Tuning a minibinder against a bacterial hemerythrin-like protein

The target is a bacterial hemerythrin-like domain-containing protein. The site combines a loop near the start of its sequence with neighbouring helical surfaces, and a 72-residue minibinder meets it with its second and third helices.

Target sequence: MQFIVWSDFFSTGINYIDGQHKKLIDIANDFHASVKNNANKSTMFSILNHLVSYAEEHFADEELIMRKAGVSAEHFEYHKDLHEKLTLSVFELNSELERGEPKTLHEIEVFLNDWLIKHILEEDRKMLPYSAKLKNYNPMMN

Starting binder: MSEEEEREEFERAARRQEEIFEEIEELLDRGEATEERIRELLEEAFELAIRFPEISLDFNRFLNRLHERLKQ

The two are predicted to dock like this:
Amino acid sequence: MQFIVWSDFFSTGINYIDGQHKKLIDIANDFHASVKNNANKSTMFSILNHLVSYAEEHFADEELIMRKAGVSAEHFEYHKDLHEKLTLSVFELNSELERGEPKTLHEIEVFLNDWLIKHILEEDRKMLPYSAKLKNYNPMMN
Amino acid sequence: MSEEEEREEFERAARRQEEIFEEIEELLDRGEATEERIRELLEEAFELAIRFPEISLDFNRFLNRLHERLKQ
Repeated sequence: MQFIVWSDFFSTGINYIDGQHKKLIDIANDFHASVKNNANKSTMFSILNHLVSYAEEHFADEELIMRKAGVSAEHFEYHKDLHEKLTLSVFELNSELERGEPKTLHEIEVFLNDWLIKHILEEDRKMLPYSAKLKNYNPMMN
Repeated sequence: MSEEEEREEFERAARRQEEIFEEIEELLDRGEATEERIRELLEEAFELAIRFPEISLDFNRFLNRLHERLKQ
């Protein structure tokens, strides 16, 4: 069973963002599995780097969508600040693992759940009121 | 908030969330669950989860169980 299973409960109503959330969940599940199966550190670091790279791409796309939606400047800056903190938290986890600091599977589960469910999916669901005009918006298209 | 007040709030939130999970399962067992009612209950459970990481992890575990059950 996957550690995090996509639920329609978390849909933003914006297909592009929901697709990115599903991909983030896939990468997080890959990392969880690597820890559960005692993969070597090179594999764990590769997956964490992939998570960071994809999250940065997702955050940039989401910020463009938020501007298109017309969210307040205060909410935009809060989310952007949160995105930077989320990116740094994964770099910090990488550093801790590289230094050989022991992490239990439970501690990794708490980290991944808090990182994905609490911050990314909760915050991105705030876009639901804007979804009628943005359902099929794709920031990669002009 | 004091440490004692925060611990008491955690315990209340954990108990309420467990009650919500049990109610969802009972509704499903009786064939009385509606999508709207389950969504309402999940929203309440999620609101309890956002302040406490352990409650948030339990919420995710419940969503996994619910997903497996609803695949039928």

All structures and binding outcomes here come from prediction rather than experiment. Each variant is built on and compared with the baseline, meaning the best design so far, and every substitution is in the binder.

1. N60Q lengthens a helix 3 side chain that hydrogen bonds to the backbone of target Phe3. Predicted affinity rises, and this becomes the baseline. Gln60 keeps the bond and also rests against target Ile4. The extra methylene probably adds packing while still letting the amide reach the loop.

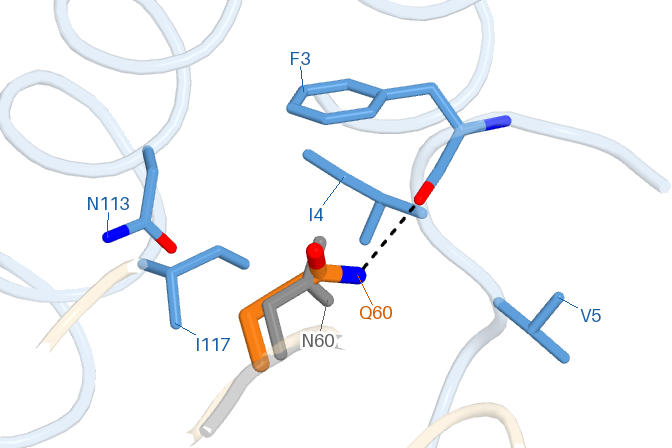
N60Q, with the old side chain in gray, the new one in orange and target residues, including Phe3 and Ile4, in blue. The close-ups each come from a single predicted structure, whose polar contacts are dashed; the text counts only contacts that most of the models share.

2. E9A/L28V/S56L changes two helix 1 residues with no lasting target contact, plus Ser56 in helix 3, which hydrogen bonds to target Asn113 and touches Lys118. The set is predicted to stabilize the complex, and all three are carried forward. Leu56 lies against both target residues without the hydrogen bond, while Ala9 and Val28 stay out of the interface. Binder Arg39 also gains contact with target Phe9, and binder Gln60 with target Asn113. Leucine's larger nonpolar surface is a plausible cause, but its effect is not isolated.

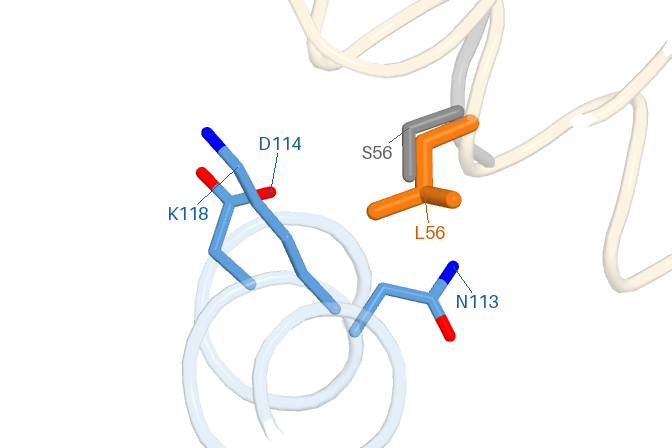
S56L beside target Asn113, Asp114 and Lys118.

3. D58M replaces a helix 3 aspartate that has no consistent partner on the target. Predicted affinity is essentially unchanged, so Asp58 stays. Methionine finds no partner either, which likely explains the indifference.

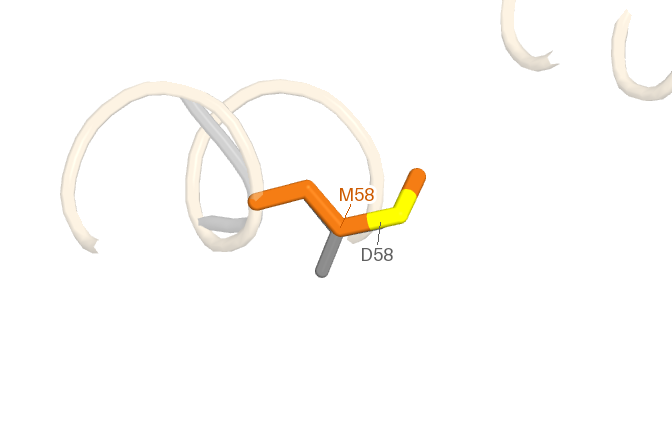
D58M, with no target residue near enough to draw.

4. R39D reverses a charge in helix 2. Arg39 hydrogen bonds to the backbone of target Asp8, leans on Phe9 and sits near the similarly charged Arg125. The variant is expected to bind about as well as the baseline and is not kept. Asp39 only grazes Phe9. Relief of charge repulsion may offset the lost contacts, or those contacts may be worth little.

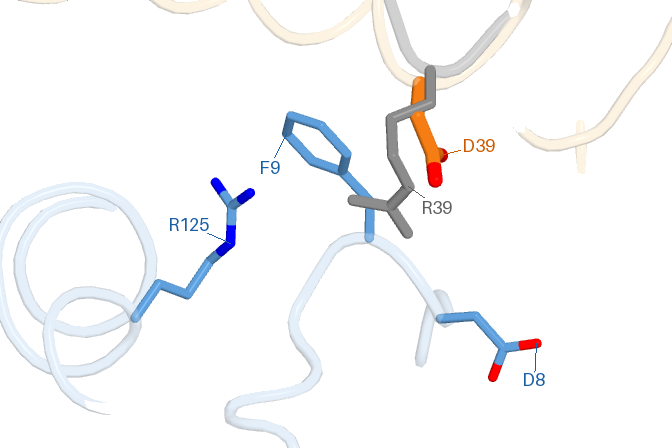
R39D with target Asp8, Phe9 and Arg125.

5. F46Y/L56M/N64H alters both interface helices. Phe46 in helix 2 touches target Phe9, Leu121 and Glu122, and Leu56 touches target Asn113 and Lys118. Asn64 in helix 3 hydrogen bonds to the backbone of target Phe3 and Val5 and lies against Val5. Predicted affinity falls sharply, and the baseline stands. Tyr46 gains a hydrogen bond to Glu122 but leaves Leu121, Met56 trades Lys118 for target Ile117, and His64 touches target Met1 and Val5 with neither backbone bond. Binder Glu54 also loses its bond to target His106, and binder His67 its contact with Val5. Losing the loop bonds could be costly, though any of the three substitutions may contribute.

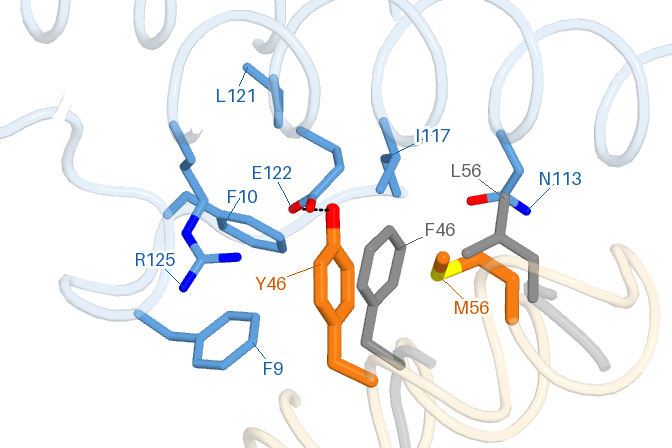
F46Y and L56M among target Phe9, Asn113, Ile117, Leu121 and Glu122.

6. L42W enlarges a helix 2 residue that sits against target Phe9. This is expected to be a much weaker binder, so Leu42 remains. Trp42 still reaches Phe9, but binder Glu43 and Phe46 both lose that ring, and Glu43 loses its salt bridge to target Arg125. The bulky indole seems to hold its own contact at its neighbours' expense.

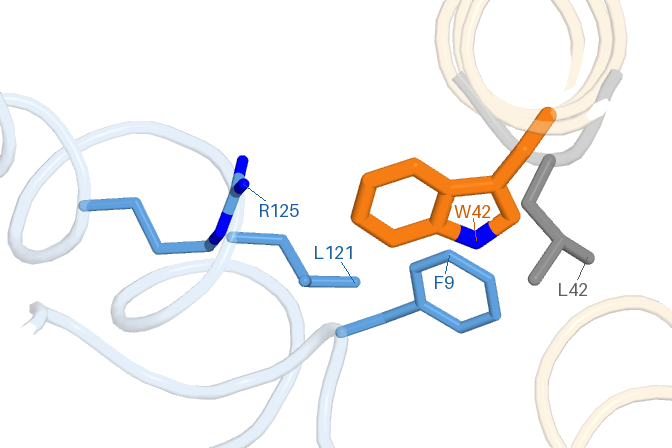
L42W near target Phe9, Leu121 and Arg125.

7. Q60K swaps an amide for an amine where Gln60 bonds to the backbone of target Phe3 and contacts Ile4 and Asn113. The substitution is predicted to destabilize the complex greatly and is dropped. Lys60 keeps all those interactions and adds packing against Phe3, so the contacts do not explain the result. One possibility is the cost of partly burying a positive charge.

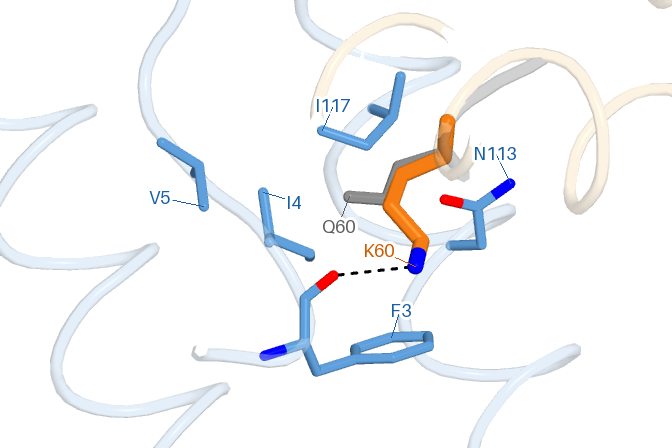
Q60K with target Phe3, Ile4 and Asn113.

8. R39H revisits the arginine that contacts target Asp8 and Phe9 close to Arg125. Predicted affinity holds level, leaving the baseline as it is. His39 retains the Phe9 contact without the backbone bond or the like-charge pairing, which suggests that the bond is dispensable.

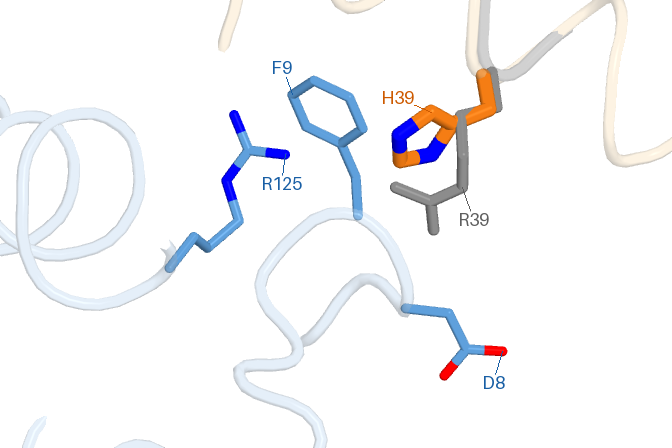
R39H alongside target Asp8, Phe9 and Arg125.

9. R39K keeps the positive charge but removes the guanidinium group from that same neighbour of target Asp8, Phe9 and Arg125. The variant is predicted to bind about as tightly as before, and Arg39 is retained. Lys39 contacts only Phe9. With acidic, aromatic and basic replacements all faring alike, this position appears permissive.

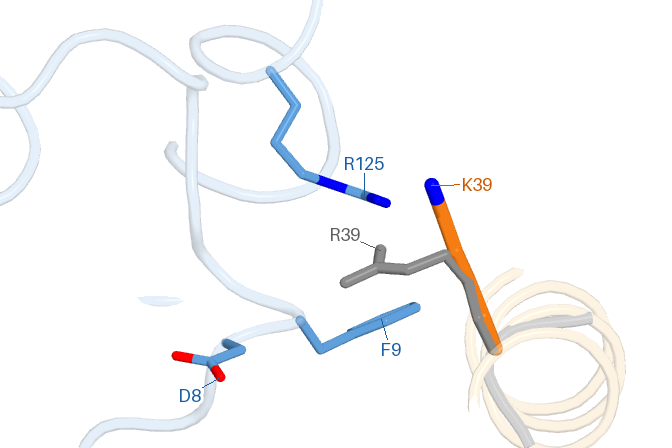
R39K facing target Asp8, Phe9 and Arg125.

10. P53L replaces a proline early in helix 3 that just brushes target Val110 and Asp114. The design is predicted to bind far more weakly, so the proline stays. Leu53 makes fuller contact with both residues, which does not account for the loss. Proline's constrained backbone may help set the start of the helix, or leucine may sit poorly beside the charged Asp114.

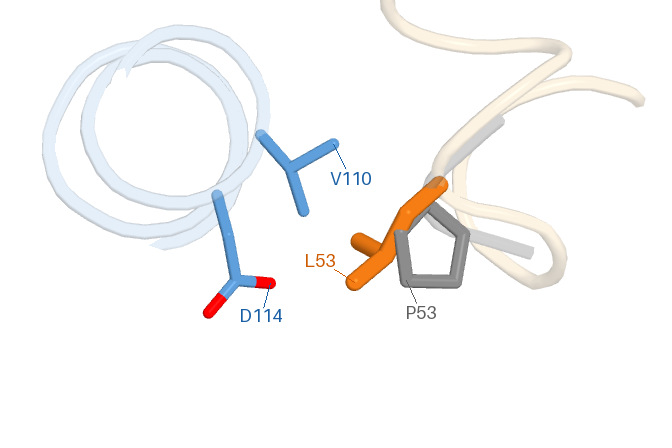
P53L next to target Val110 and Asp114.

11. F46Y, now alone, adds a hydroxyl to the ring that contacts target Phe9, Leu121 and Glu122. Predicted affinity falls, and Phe46 is kept. Tyr46 holds Phe9 and Leu121, while binder Ile50 takes over the Glu122 contact. Binder Arg39 and Leu56 lose their packing with target Phe9 and Asn113, respectively. The hydroxyl probably fits awkwardly and shifts the neighbours. The drop is smaller than in variant 5, suggesting that L56M, N64H or both add to the damage there.

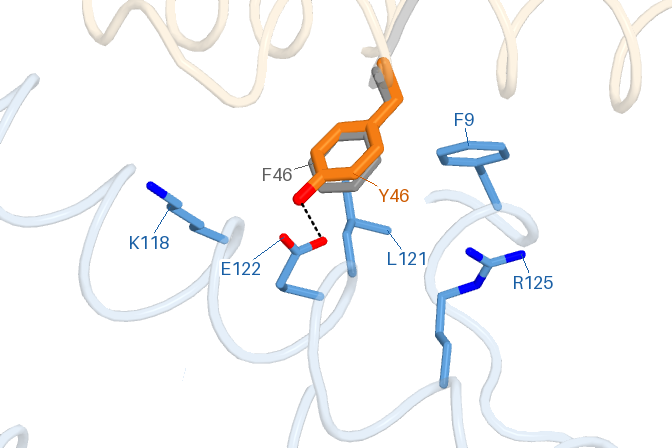
F46Y with target Phe9, Leu121 and Glu122.

12. F46D puts a short acidic side chain in place of the same ring against target Phe9, Leu121 and Glu122. A far weaker binder is expected, and the baseline is unchanged. The prediction yields no reliable binding arrangement, so new contacts cannot be assigned. Removing hydrophobic surface while placing a negative charge near Glu122 is a likely cause.

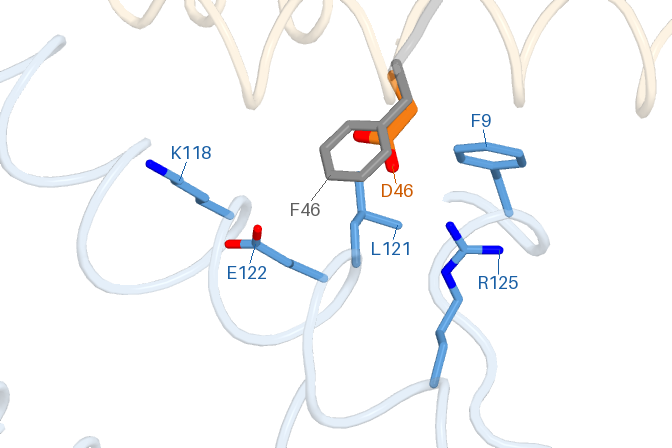
F46D overlaid on the baseline's pose, with target Phe9, Leu121 and Glu122.

13. L56S/N64P/K71R makes three substitutions in helix 3. Leu56 contacts target Asn113 and Lys118, Asn64 bonds to the backbone of target Phe3 and Val5, and Lys71 has no regular partner. Together they are predicted to destabilize the complex severely, and none is kept. Ser56 hydrogen bonds to Asn113, Pro64 keeps only packing with Val5, and Arg71 remains unengaged. Binder His67 loses Val5, while binder Pro53 gains packing with target Val110. Proline cannot supply asparagine's hydrogen bonds and tends to distort a helix, making it a suspect, but removing Leu56 may matter too.

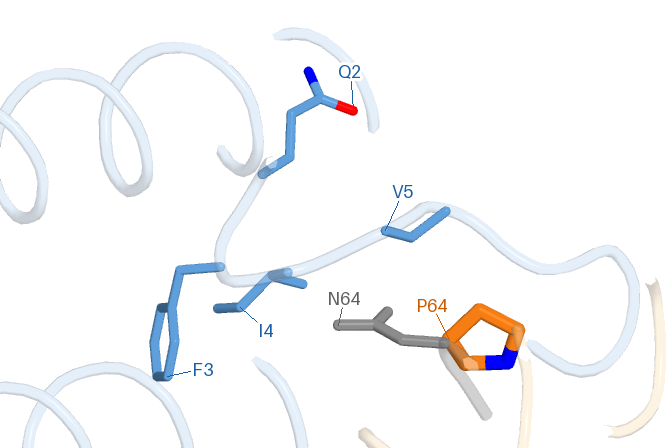
N64P beside target Gln2, Phe3, Ile4 and Val5.

14. E54Q neutralizes a helix 3 glutamate that hydrogen bonds to target His106. There is no appreciable change in predicted affinity, and Glu54 stays. Gln54 makes only glancing contact with the histidine, so that bond probably contributes little.

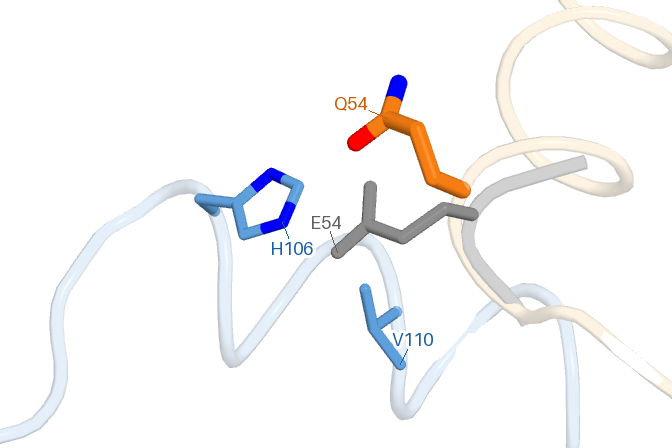
E54Q near target His106 and Val110.

15. R61M replaces the helix 3 arginine that forms a salt bridge with target Glu109. The variant is expected to be a comparable binder and is not adopted. Met61 settles against target Phe3 instead. Binder Ile50 and Glu54 gain packing with target Glu122 and His106, while binder Leu56 loses target Asn113. The new packing may compensate for the missing salt bridge.

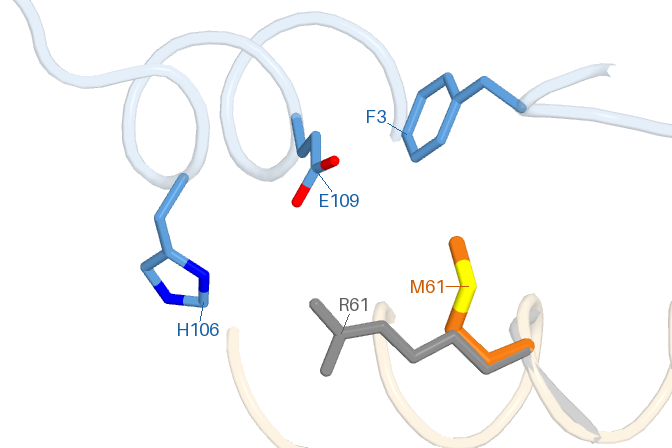
R61M with target Phe3, His106 and Glu109.

16. E43R/I50R/Q60N adds two arginines to helix 2 and restores the original residue at position 60. Glu43 touches target Phe9 and pairs with Arg125, Ile50 makes a backbone hydrogen bond to target Lys118, and Gln60 engages target Phe3, Ile4 and Asn113. The combination is predicted to bind more weakly and is set aside. Arg43 keeps Phe9 and pairs with target Glu122, but sits near the positive Arg125. Arg50 preserves the backbone bond. Asn60 still bonds to Phe3 but touches target Ile117 in place of Ile4 and Asn113, and binder Phe46 loses target Leu121. Undoing variant 1 probably explains some of the loss, and repulsion at position 43 may add to it.

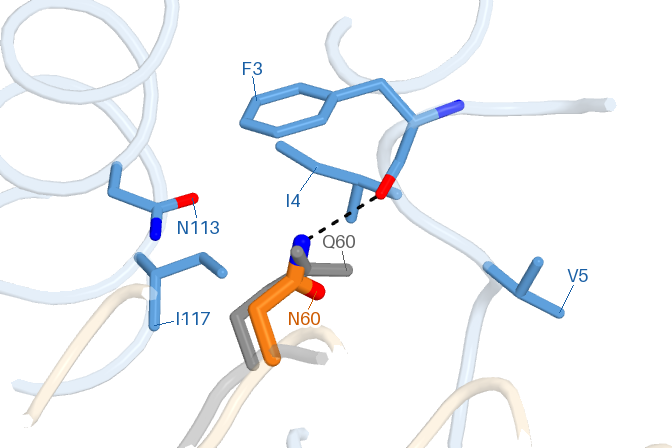
Q60N among target Phe3, Ile4, Asn113 and Ile117.

The best design overall is variant 2, which carries E9A/L28V/S56L/N60Q relative to the start. It is predicted to bind far more tightly than the starting binder, and its interface is modelled with confidence.

Final binder: MSEEEEREAFERAARRQEEIFEEIEELVDRGEATEERIRELLEEAFELAIRFPEILLDFQRFLNRLHERLKQ

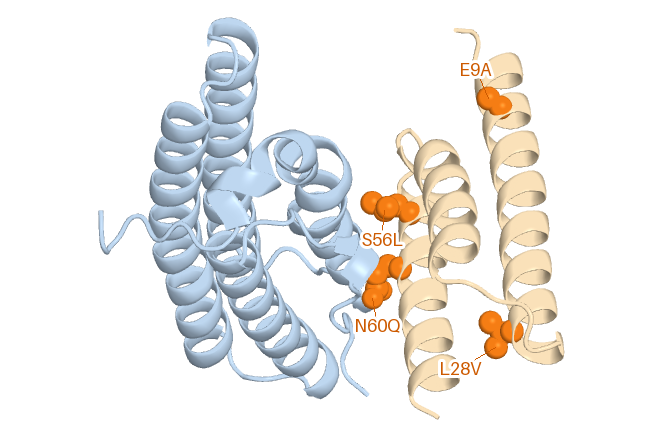
The final complex, with the target in pale blue, the binder in pale orange and side chains that differ from the start as orange spheres.

The predictions favor a closely fitted hydrophobic group around target Phe9 and Phe10, supplied by binder Leu42, Phe46, Phe59 and Leu63, although the last two are never varied. Position 46 does best with phenylalanine rather than tyrosine or aspartate, and position 42 with leucine rather than tryptophan.

Along the target loop from Phe3 to Val5, they favor neutral amides that can hydrogen bond to the backbone: glutamine at binder position 60 and probably asparagine at 64. The case for Asn64, like that for nonpolar Leu56 and acidic Glu43, rests on combined substitutions. Binder positions 39, 54, 58 and 61 accept the replacements tried without predicted gain.

Lysine at 60 and leucine in place of Pro53 are also best avoided. Both add contact yet sharply lower predicted affinity, so on this surface suitable shape and polarity appear to matter more than simply touching more of the target.